# An antibody Fv against a DUF1059 domain-containing protein

The target is a DUF1059 domain-containing protein from Dehalococcoidia.

Target sequence: MASFKCSDIGMKCGFEVKDDNEKELLHLIGHHAEETHGMKTIPADTMEKINKAIKPPVKDMPSVSHTHEKHDHH

Starting Fv, numbered sequentially along each chain: VH: QVQLQQPGAELVKPGASVKMSCKASGYTFTSHWMTWVKQRPGQGLEWIGDILPKSGVKNYNEKFKSKATLTVDTSSSTAYMQLRSLTSEDSAVYYCARLLFSIFPTEPEDDYWGQGTSVTVSS VL: DIVLTQSPVSLAVSLGQRATISCRASESILSAGGDELYWYQQKPGQAPKLLIYRASNLASGIPARFSGSGSRTDFTLTIHPVEADDVATYYCQQAYDQPTTFGGGTKLEIK

A model of the two together, with the target as the first chain:
């Protein structure tokens, strides 16, 4: 499962989320930003921090399997 | 169809308060920001603040933090704005609006505005 | 606060010609989802109406003779061809940072 923590982008917030689907993970992050932080947009530099802070799923096999869809998290 | 219904006019005395309503229909009230905008006669538009009914989170323009209070009643799908300590500077049209501001924009890509409440502060 | 400066304050354009309205932001308003600039039309006695969202996207039901362009700090609303129904005041608004400020408005007239 991919995961995200608000603390990993410097926010003082206990939010943490995990999901196998990167689109759904970003959707959950967006809902949290809107509903808890009052955000209606995400600045480009904040989105860059979010994307860098998303931890990929733990892999069974190193190296071979990665599809780039798992890294397309917009 | 989406509608935002506001009272047409309020005549108030200096120093008083007024609480105006914005009754929403035709959409899921709790899932969309409700925005309040001021327009003085012959002047431009000023953002007062907004509220997300689902969570109760609010944002205020610092200029209006001591003037305006935003609330909602989710059971009646109605947003409220109270203005206090009224002066002639507060005489304006006040709009409520569902603007196309969201991390998750909805279709149709359109905004919805009330017709505005005209507040006149008589001296 | 992000200041939006519209120019011109007013303009008069012949029917069928092009109207060009500028909005300049005091800092970049580019978000993850694009430039957070919105254009509105307001006719006397009416509420504003959205024309363009996120700098260049046509709002639902708006005629294609309205278009938006620009990025980061410099934005343009273009109306071509201008029709009589376009007599109004036009506002830009940024939604990048709070307060979500408006430009001062541009009044369009037919000459």
């Amino acid at each position: 499962m991919a995961s995200f923590k608000c603390s990993d982008i410097g926010m003082k917030c206990g939010f943490e989320v995990k999901d196998d689907n990167e689109k759904e993970l970003l959707h959950l992050i967006g809902h949290h930003a809107e509903e808890t932080h009052g955000m209606k947009t995400i600045p480009a530099d904040t989105m860059e921090k979010i994307n860098k802070a998303i931890k990929p799923p733990v892999k069974d096999m190193p190296s071979v399997s990665h599809t780039h869809e798992k890294h397309d998290h917009h | 169809q989406v509608q935002l219904q506001q009272p047409g006019a309020e005549l108030v005395k200096p120093g008083a308060s007024v609480k105006m309503s914005c009754k929403a229909s035709g959409y899921t009230f709790t899932s969309h920001w409700m925005t309040w905008v001021k327009q003085r006669p012959g002047q431009g538009l000023e953002w007062i603040g907004d509220i997300l009914p689902k969570s109760g989170v609010k944002n205020y323009n610092e200029k209006f933090k001591s003037k305006a209070t935003l609330t909602v009643d989710t059971s009646s799908s109605t947003a409220y704005m109270q203005l206090r300590s009224l002066t002639s500077e507060d005489s304006a049209v006040y709009y409520c609006a569902r603007l196309l501001f969201s991390i998750f924009p909805t279709e149709p890509e359109d905004d919805y505005w009330g017709q505005g409440t005209s507040v006149t502060v008589s001296s | 606060d992000i200041v939006l400066t519209q120019s011109p304050v007013s303009l008069a354009v012949s029917l069928g010609q092009r109207a060009t309205i500028s909005c300049r932001a005091s800092e970049s308003i580019l978000s993850a989802g694009g430039d957070e600039l919105y254009w509105y039309q307001q006719k006397p006695g009416q509420a504003p109406k959205l024309l363009i969202y996120r700098a260049s996207n046509l709002a639902s039901g708006i005629p294609a003779r309205f278009s938006g362009s620009g990025s980061r700090t410099d934005f343009t609303l273009t109306i071509h061809p201008v029709e009589a129904d376009d007599v109004a005041t036009y506002y830009c608004q940024q939604a990048y940072d709070q307060p979500t400020t408006f430009g001062g408005g541009t009044k369009l007239e037919i000459k």

All structures and effects described here are computed predictions rather than measurements, and real binding may differ.

## The CDR3 loops and their neighbors

If you make heavy-chain S102Y/F104A and light-chain A95L in the starting design, our initial reference, predicted binding drops sharply. In the reference, S102 hydrogen-bonds to target E34, F104 lies against the target helix at H27, G30 and H31, and the A95 backbone hydrogen-bonds to target T41. The variant cannot be placed reliably. Lost aromatic surface or crowding at the two small positions could be responsible.

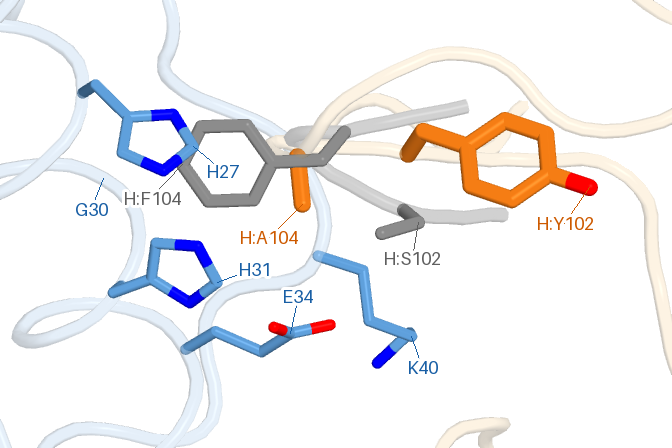
Heavy-chain F104A/S102Y near target H27, G30, H31, E34 and K40, with old side chains gray, new ones orange and target residues blue. The close-ups each come from a single predicted structure, whose polar contacts are dashed; the text counts only contacts that most of the models share.

Our calculations indicate that heavy-chain S102G with light-chain L30I/E36N disfavors complex formation. Glycine removes the hydroxyl that could reach target E34, and asparagine shortens a side chain that rested on target T41, while L30 only grazed target A44. With no dependable model of this complex, we cannot apportion the loss.

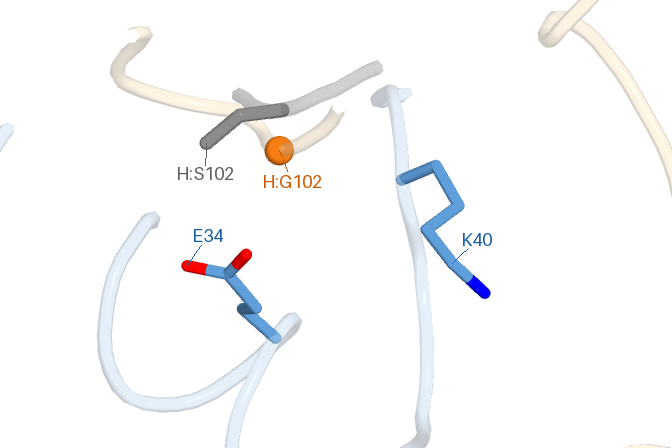
Heavy-chain S102G beside target E34 and K40.

In this binder, heavy-chain W33F with light-chain Y96L/D97G is predicted to boost binding, and the variant becomes the reference. F33 gives up the indole hydrogen bond to target E34 but stays against E34, G38 and K40. L96 covers target P43 as the tyrosine did, and neither residue at light-chain 97 makes a lasting contact. These contacts do not explain the gain, and no single mutation can take the credit.

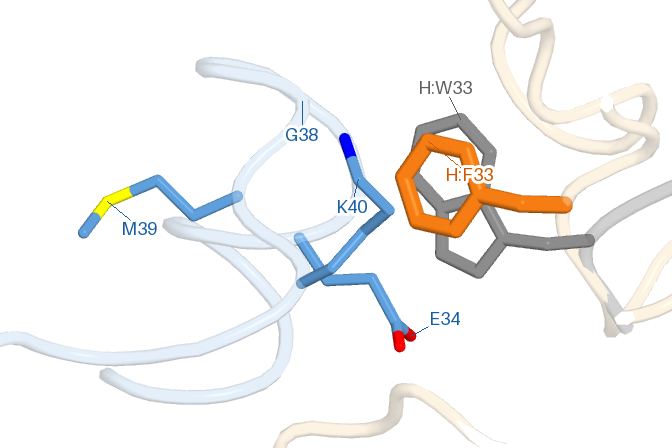
Heavy-chain W33F with target E34, G38, M39 and K40.

## Heavy-chain loops at the end of the target helix

The binder is next changed by heavy-chain F33W/K54R/I103L, and what follows is a predicted impairment. Tryptophan restores the hydrogen bond to target E34, and R54 forms salt bridges with both E34 and E35, where lysine reached only E35. L103 trades target A33 for G30, while heavy-chain S55 loses its hydrogen bond to the E35 backbone. The added polar contacts apparently do not compensate for whatever this combination disturbs.

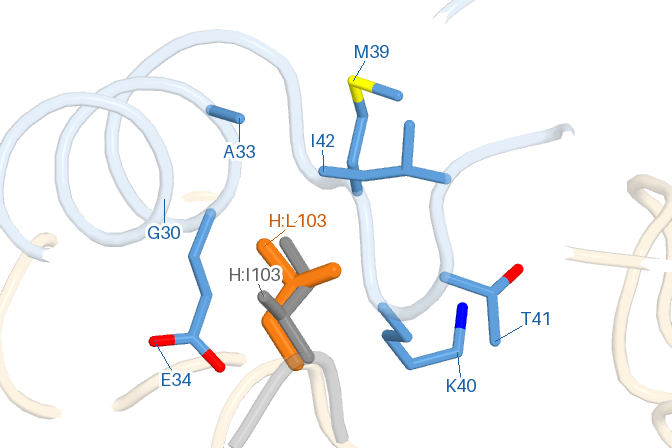
Heavy-chain I103L among target G30, A33, E34, M39, K40, T41 and I42.

If you make heavy-chain L52A, expected binding falls steeply. Leucine sits against target E34 and E35, and with alanine there is no convincing bound arrangement. Glutamates offer methylene groups as well as charge, and a lone methyl is probably too short to cover them.

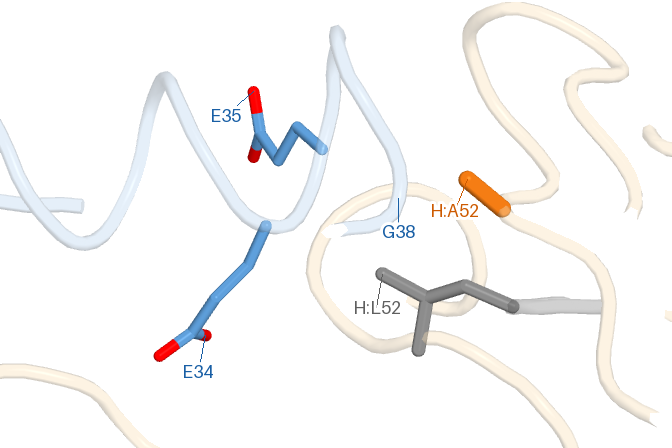
Heavy-chain L52A near target E34, E35 and G38.

The calculations indicate that heavy-chain I103V works against the complex. Isoleucine nestles between target A33 and E34 on the helix and M39 through I42 on the following loop. Valine keeps most of those neighbors and the backbone hydrogen bond to K40, but touches G30 instead of A33. Being a carbon smaller, it may fill the space less completely.

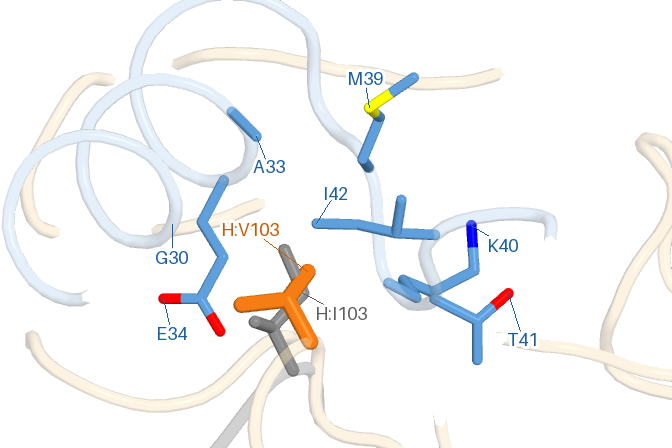
Heavy-chain I103V with target G30, A33, E34 and M39 through I42.

In this binder, heavy-chain S102T/F104Y with light-chain L30K reduces predicted binding. T102 hydrogen-bonds to target E34, whereas the reference serine pairs backbone to backbone with K40. Y104 keeps the phenylalanine's footprint and adds hydrogen bonds to the backbone of target H27 and H31, while K30 has only a glancing contact with target A44, where leucine packed. Burying a hydroxyl or introducing a charge could carry a cost, but this trial cannot separate them.

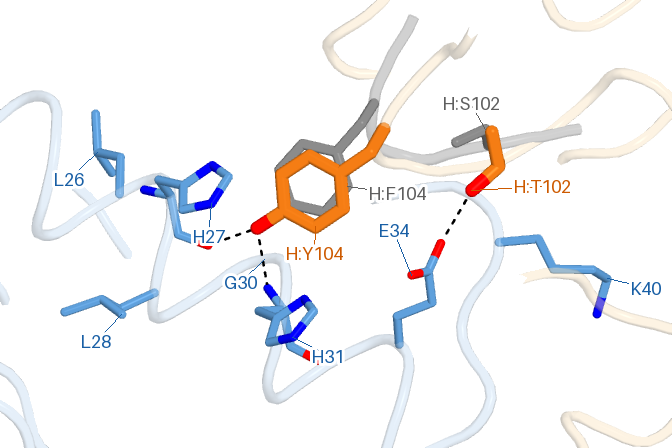
Heavy-chain F104Y/S102T near target L26, H27, L28, G30, H31, E34 and K40.

The next mutation is heavy-chain I103G, and the computed consequence is a severe loss of binding. Glycine removes the whole side chain wedged between the target's helix and loop, and no reliable complex emerges. Together with the valine result, this suggests a need for hydrophobic volume, though glycine may also loosen CDR-H3.

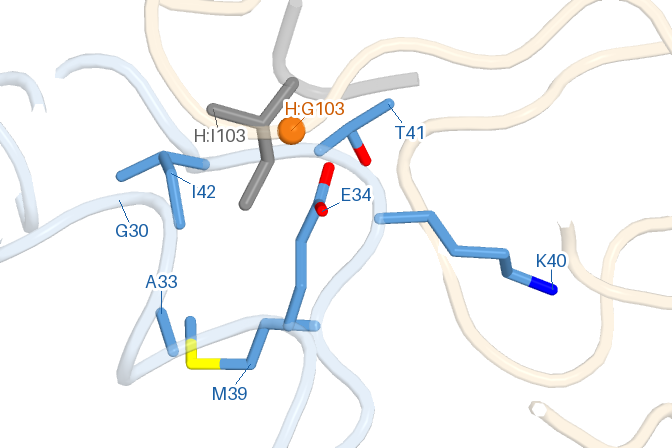
Heavy-chain I103G facing target G30, A33, E34 and M39 through I42.

If you make heavy-chain D50G/K54T/N59G, predicted binding goes down a long way. In the reference, D50 forms a salt bridge with target K40, K54 forms one with target E35, and N59 hydrogen-bonds to the backbone of target G38. The variant lacks all these polar groups and finds no trustworthy placement. Charge complementarity probably matters, although the individual contributions are unknown.

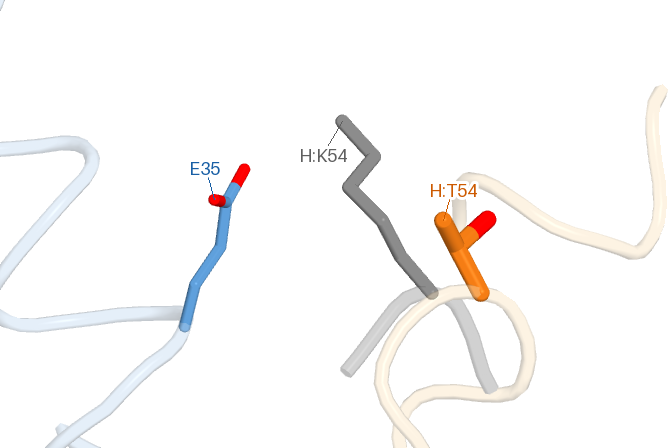
Heavy-chain K54T near target E35, with the variant laid onto the earlier design's pose.

## CDR-L1 and CDR-H2 along the interface

Our calculations find light-chain L30M essentially neutral toward complex formation, so leucine stays. Leucine rests on target A44, which methionine merely brushes. That packing seems to contribute little, so its weakening is unlikely by itself to explain the earlier trial containing L30K.

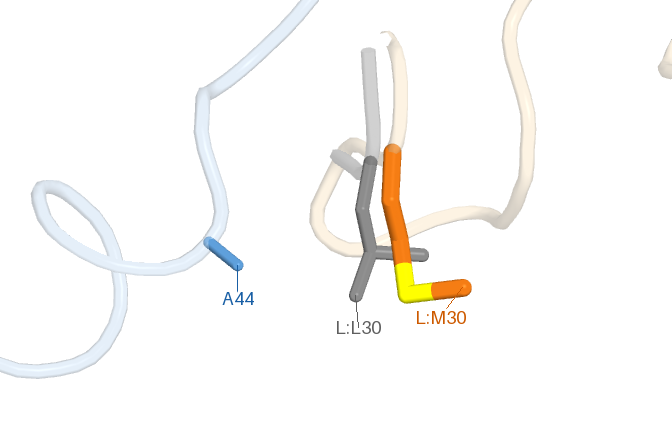
Light-chain L30M beside target A44.

In this binder, heavy-chain L52H does not appreciably alter predicted binding, and the reference stands. Histidine keeps contact with target E35 but leaves E34. Heavy-chain I103 gains a backbone hydrogen bond to E34 while losing target A33 and M39, heavy-chain S55 stops packing against E35, and light-chain A32 picks up target I42. Compared with alanine, the result suggests that position 52 needs bulk more than a strictly aliphatic side chain.

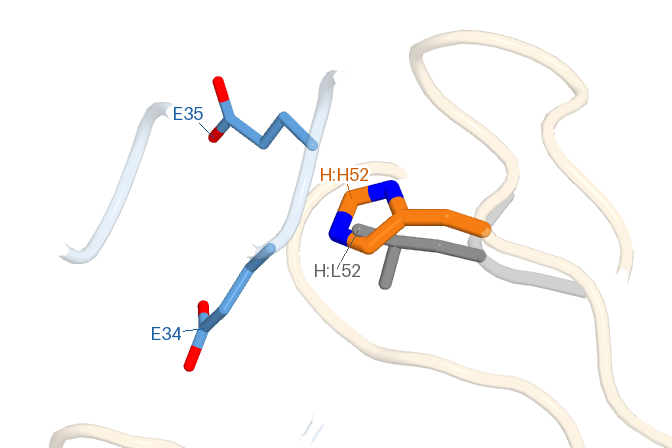
Heavy-chain L52H with target E34 and E35.

The binder is then changed by heavy-chain V57N/F104L and light-chain A32M, with a large impairment predicted. V57 lay against target E35 and G38, and F104 against target H27, G30 and H31. A32 touched target M47 and shared a backbone hydrogen bond with I42. The variant has no well-defined binding mode. Added polarity at 57, loss of the flat ring at 104 and crowding at 32 are all plausible causes.

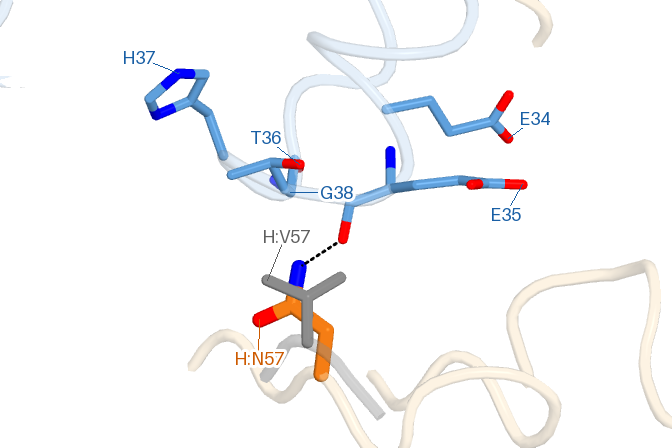
Heavy-chain V57N alongside target E34, E35, T36, H37 and G38.

## Around target K40 and E35

If you make light-chain P99T, predicted binding goes up, and this variant becomes the reference. Proline had no persistent target contact, and threonine only skims target K40. The larger changes are nearby: the backbone of light-chain G97 now hydrogen-bonds to the K40 backbone and to T41, and heavy-chain N59 settles against target G38. Removing the proline's constraint probably lets CDR-L3 fit the target loop more closely.

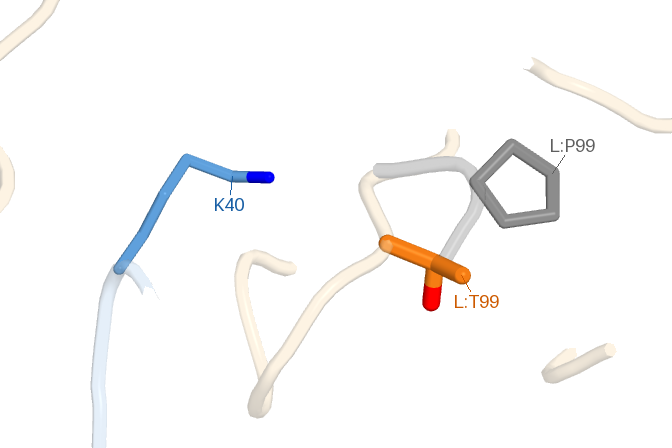
Light-chain P99T near target K40.

The calculations indicate that heavy-chain S102T, made alone, is roughly neutral, and serine is retained. In this reference, serine is only marginally in touch with target K40 and T41, whereas threonine makes a backbone hydrogen bond with K40, to no evident benefit. This hints that heavy-chain F104Y or light-chain L30K caused the earlier loss involving S102T, although the reference has since changed.

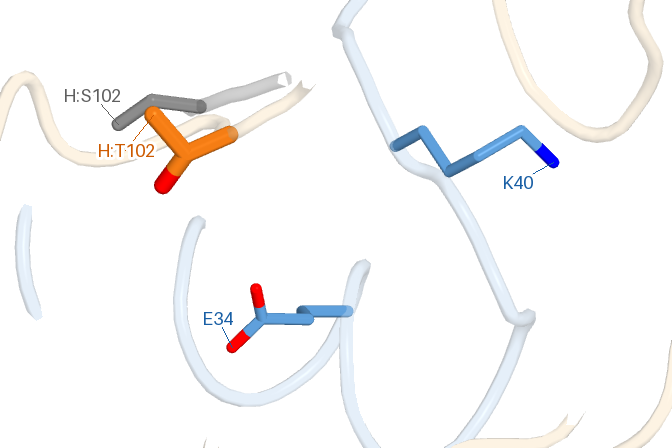
Heavy-chain S102T with target E34 and K40.

In this binder, heavy-chain S55T leaves expected binding about where it was and is not carried forward. Both residues lie against target E35 and hydrogen-bond to its backbone, although heavy-chain V57 loses its E35 contact in the variant. Either small hydroxyl side chain appears to serve.

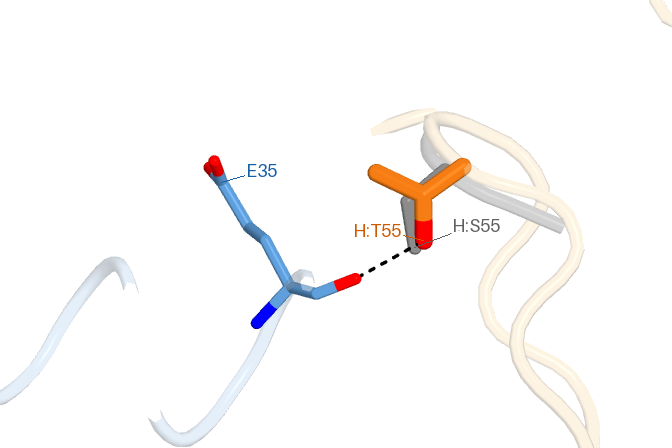
Heavy-chain S55T beside target E35.

## What the target wants from a binder

The best design carries heavy-chain W33F and light-chain Y96L/D97G/P99T. It is predicted to bind far better than the start, with moderate confidence in the modelled interface.

Final Fv: VH: QVQLQQPGAELVKPGASVKMSCKASGYTFTSHFMTWVKQRPGQGLEWIGDILPKSGVKNYNEKFKSKATLTVDTSSSTAYMQLRSLTSEDSAVYYCARLLFSIFPTEPEDDYWGQGTSVTVSS VL: DIVLTQSPVSLAVSLGQRATISCRASESILSAGGDELYWYQQKPGQAPKLLIYRASNLASGIPARFSGSGSRTDFTLTIHPVEADDVATYYCQQALGQTTTFGGGTKLEIK

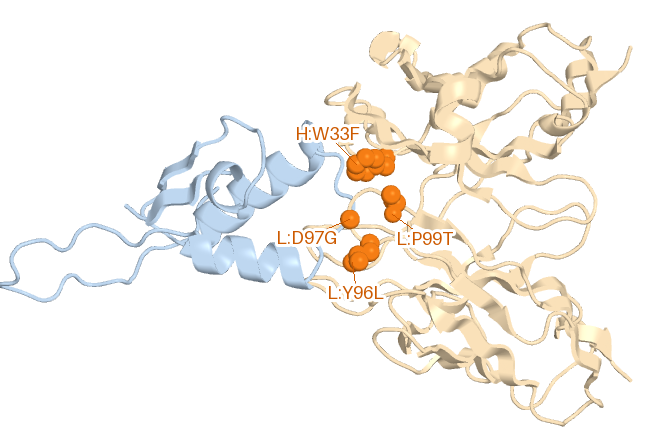
The whole final complex, with the target pale blue, the binder pale orange and side chains that differ from the start as orange spheres.

The predictions favor a binder that grips the end of the target's H27–H37 helix and the G38–P43 loop. The clearest preferences are for a substantial hydrophobic side chain at heavy-chain 103, where isoleucine is the best tried, and bulk at heavy-chain 52, where leucine or histidine covers target E35. They also favor threonine over proline at light-chain 99, in a CDR-L3 whose backbone meets target K40 and T41.

Combined mutations give weaker support for heavy-chain F33 with light-chain L96 and G97, for heavy-chain F104 against the helix, and for keeping heavy-chain D50, K54 and N59 opposite target K40, E35 and G38. Serine or threonine is tolerated at heavy-chain 55 and 102, as is leucine or methionine at light-chain 30. The predictions argue against shrinking heavy-chain 52 or 103, stripping the CDR-H2 polar groups together, or assuming that an extra hydrogen bond or salt bridge will improve a design.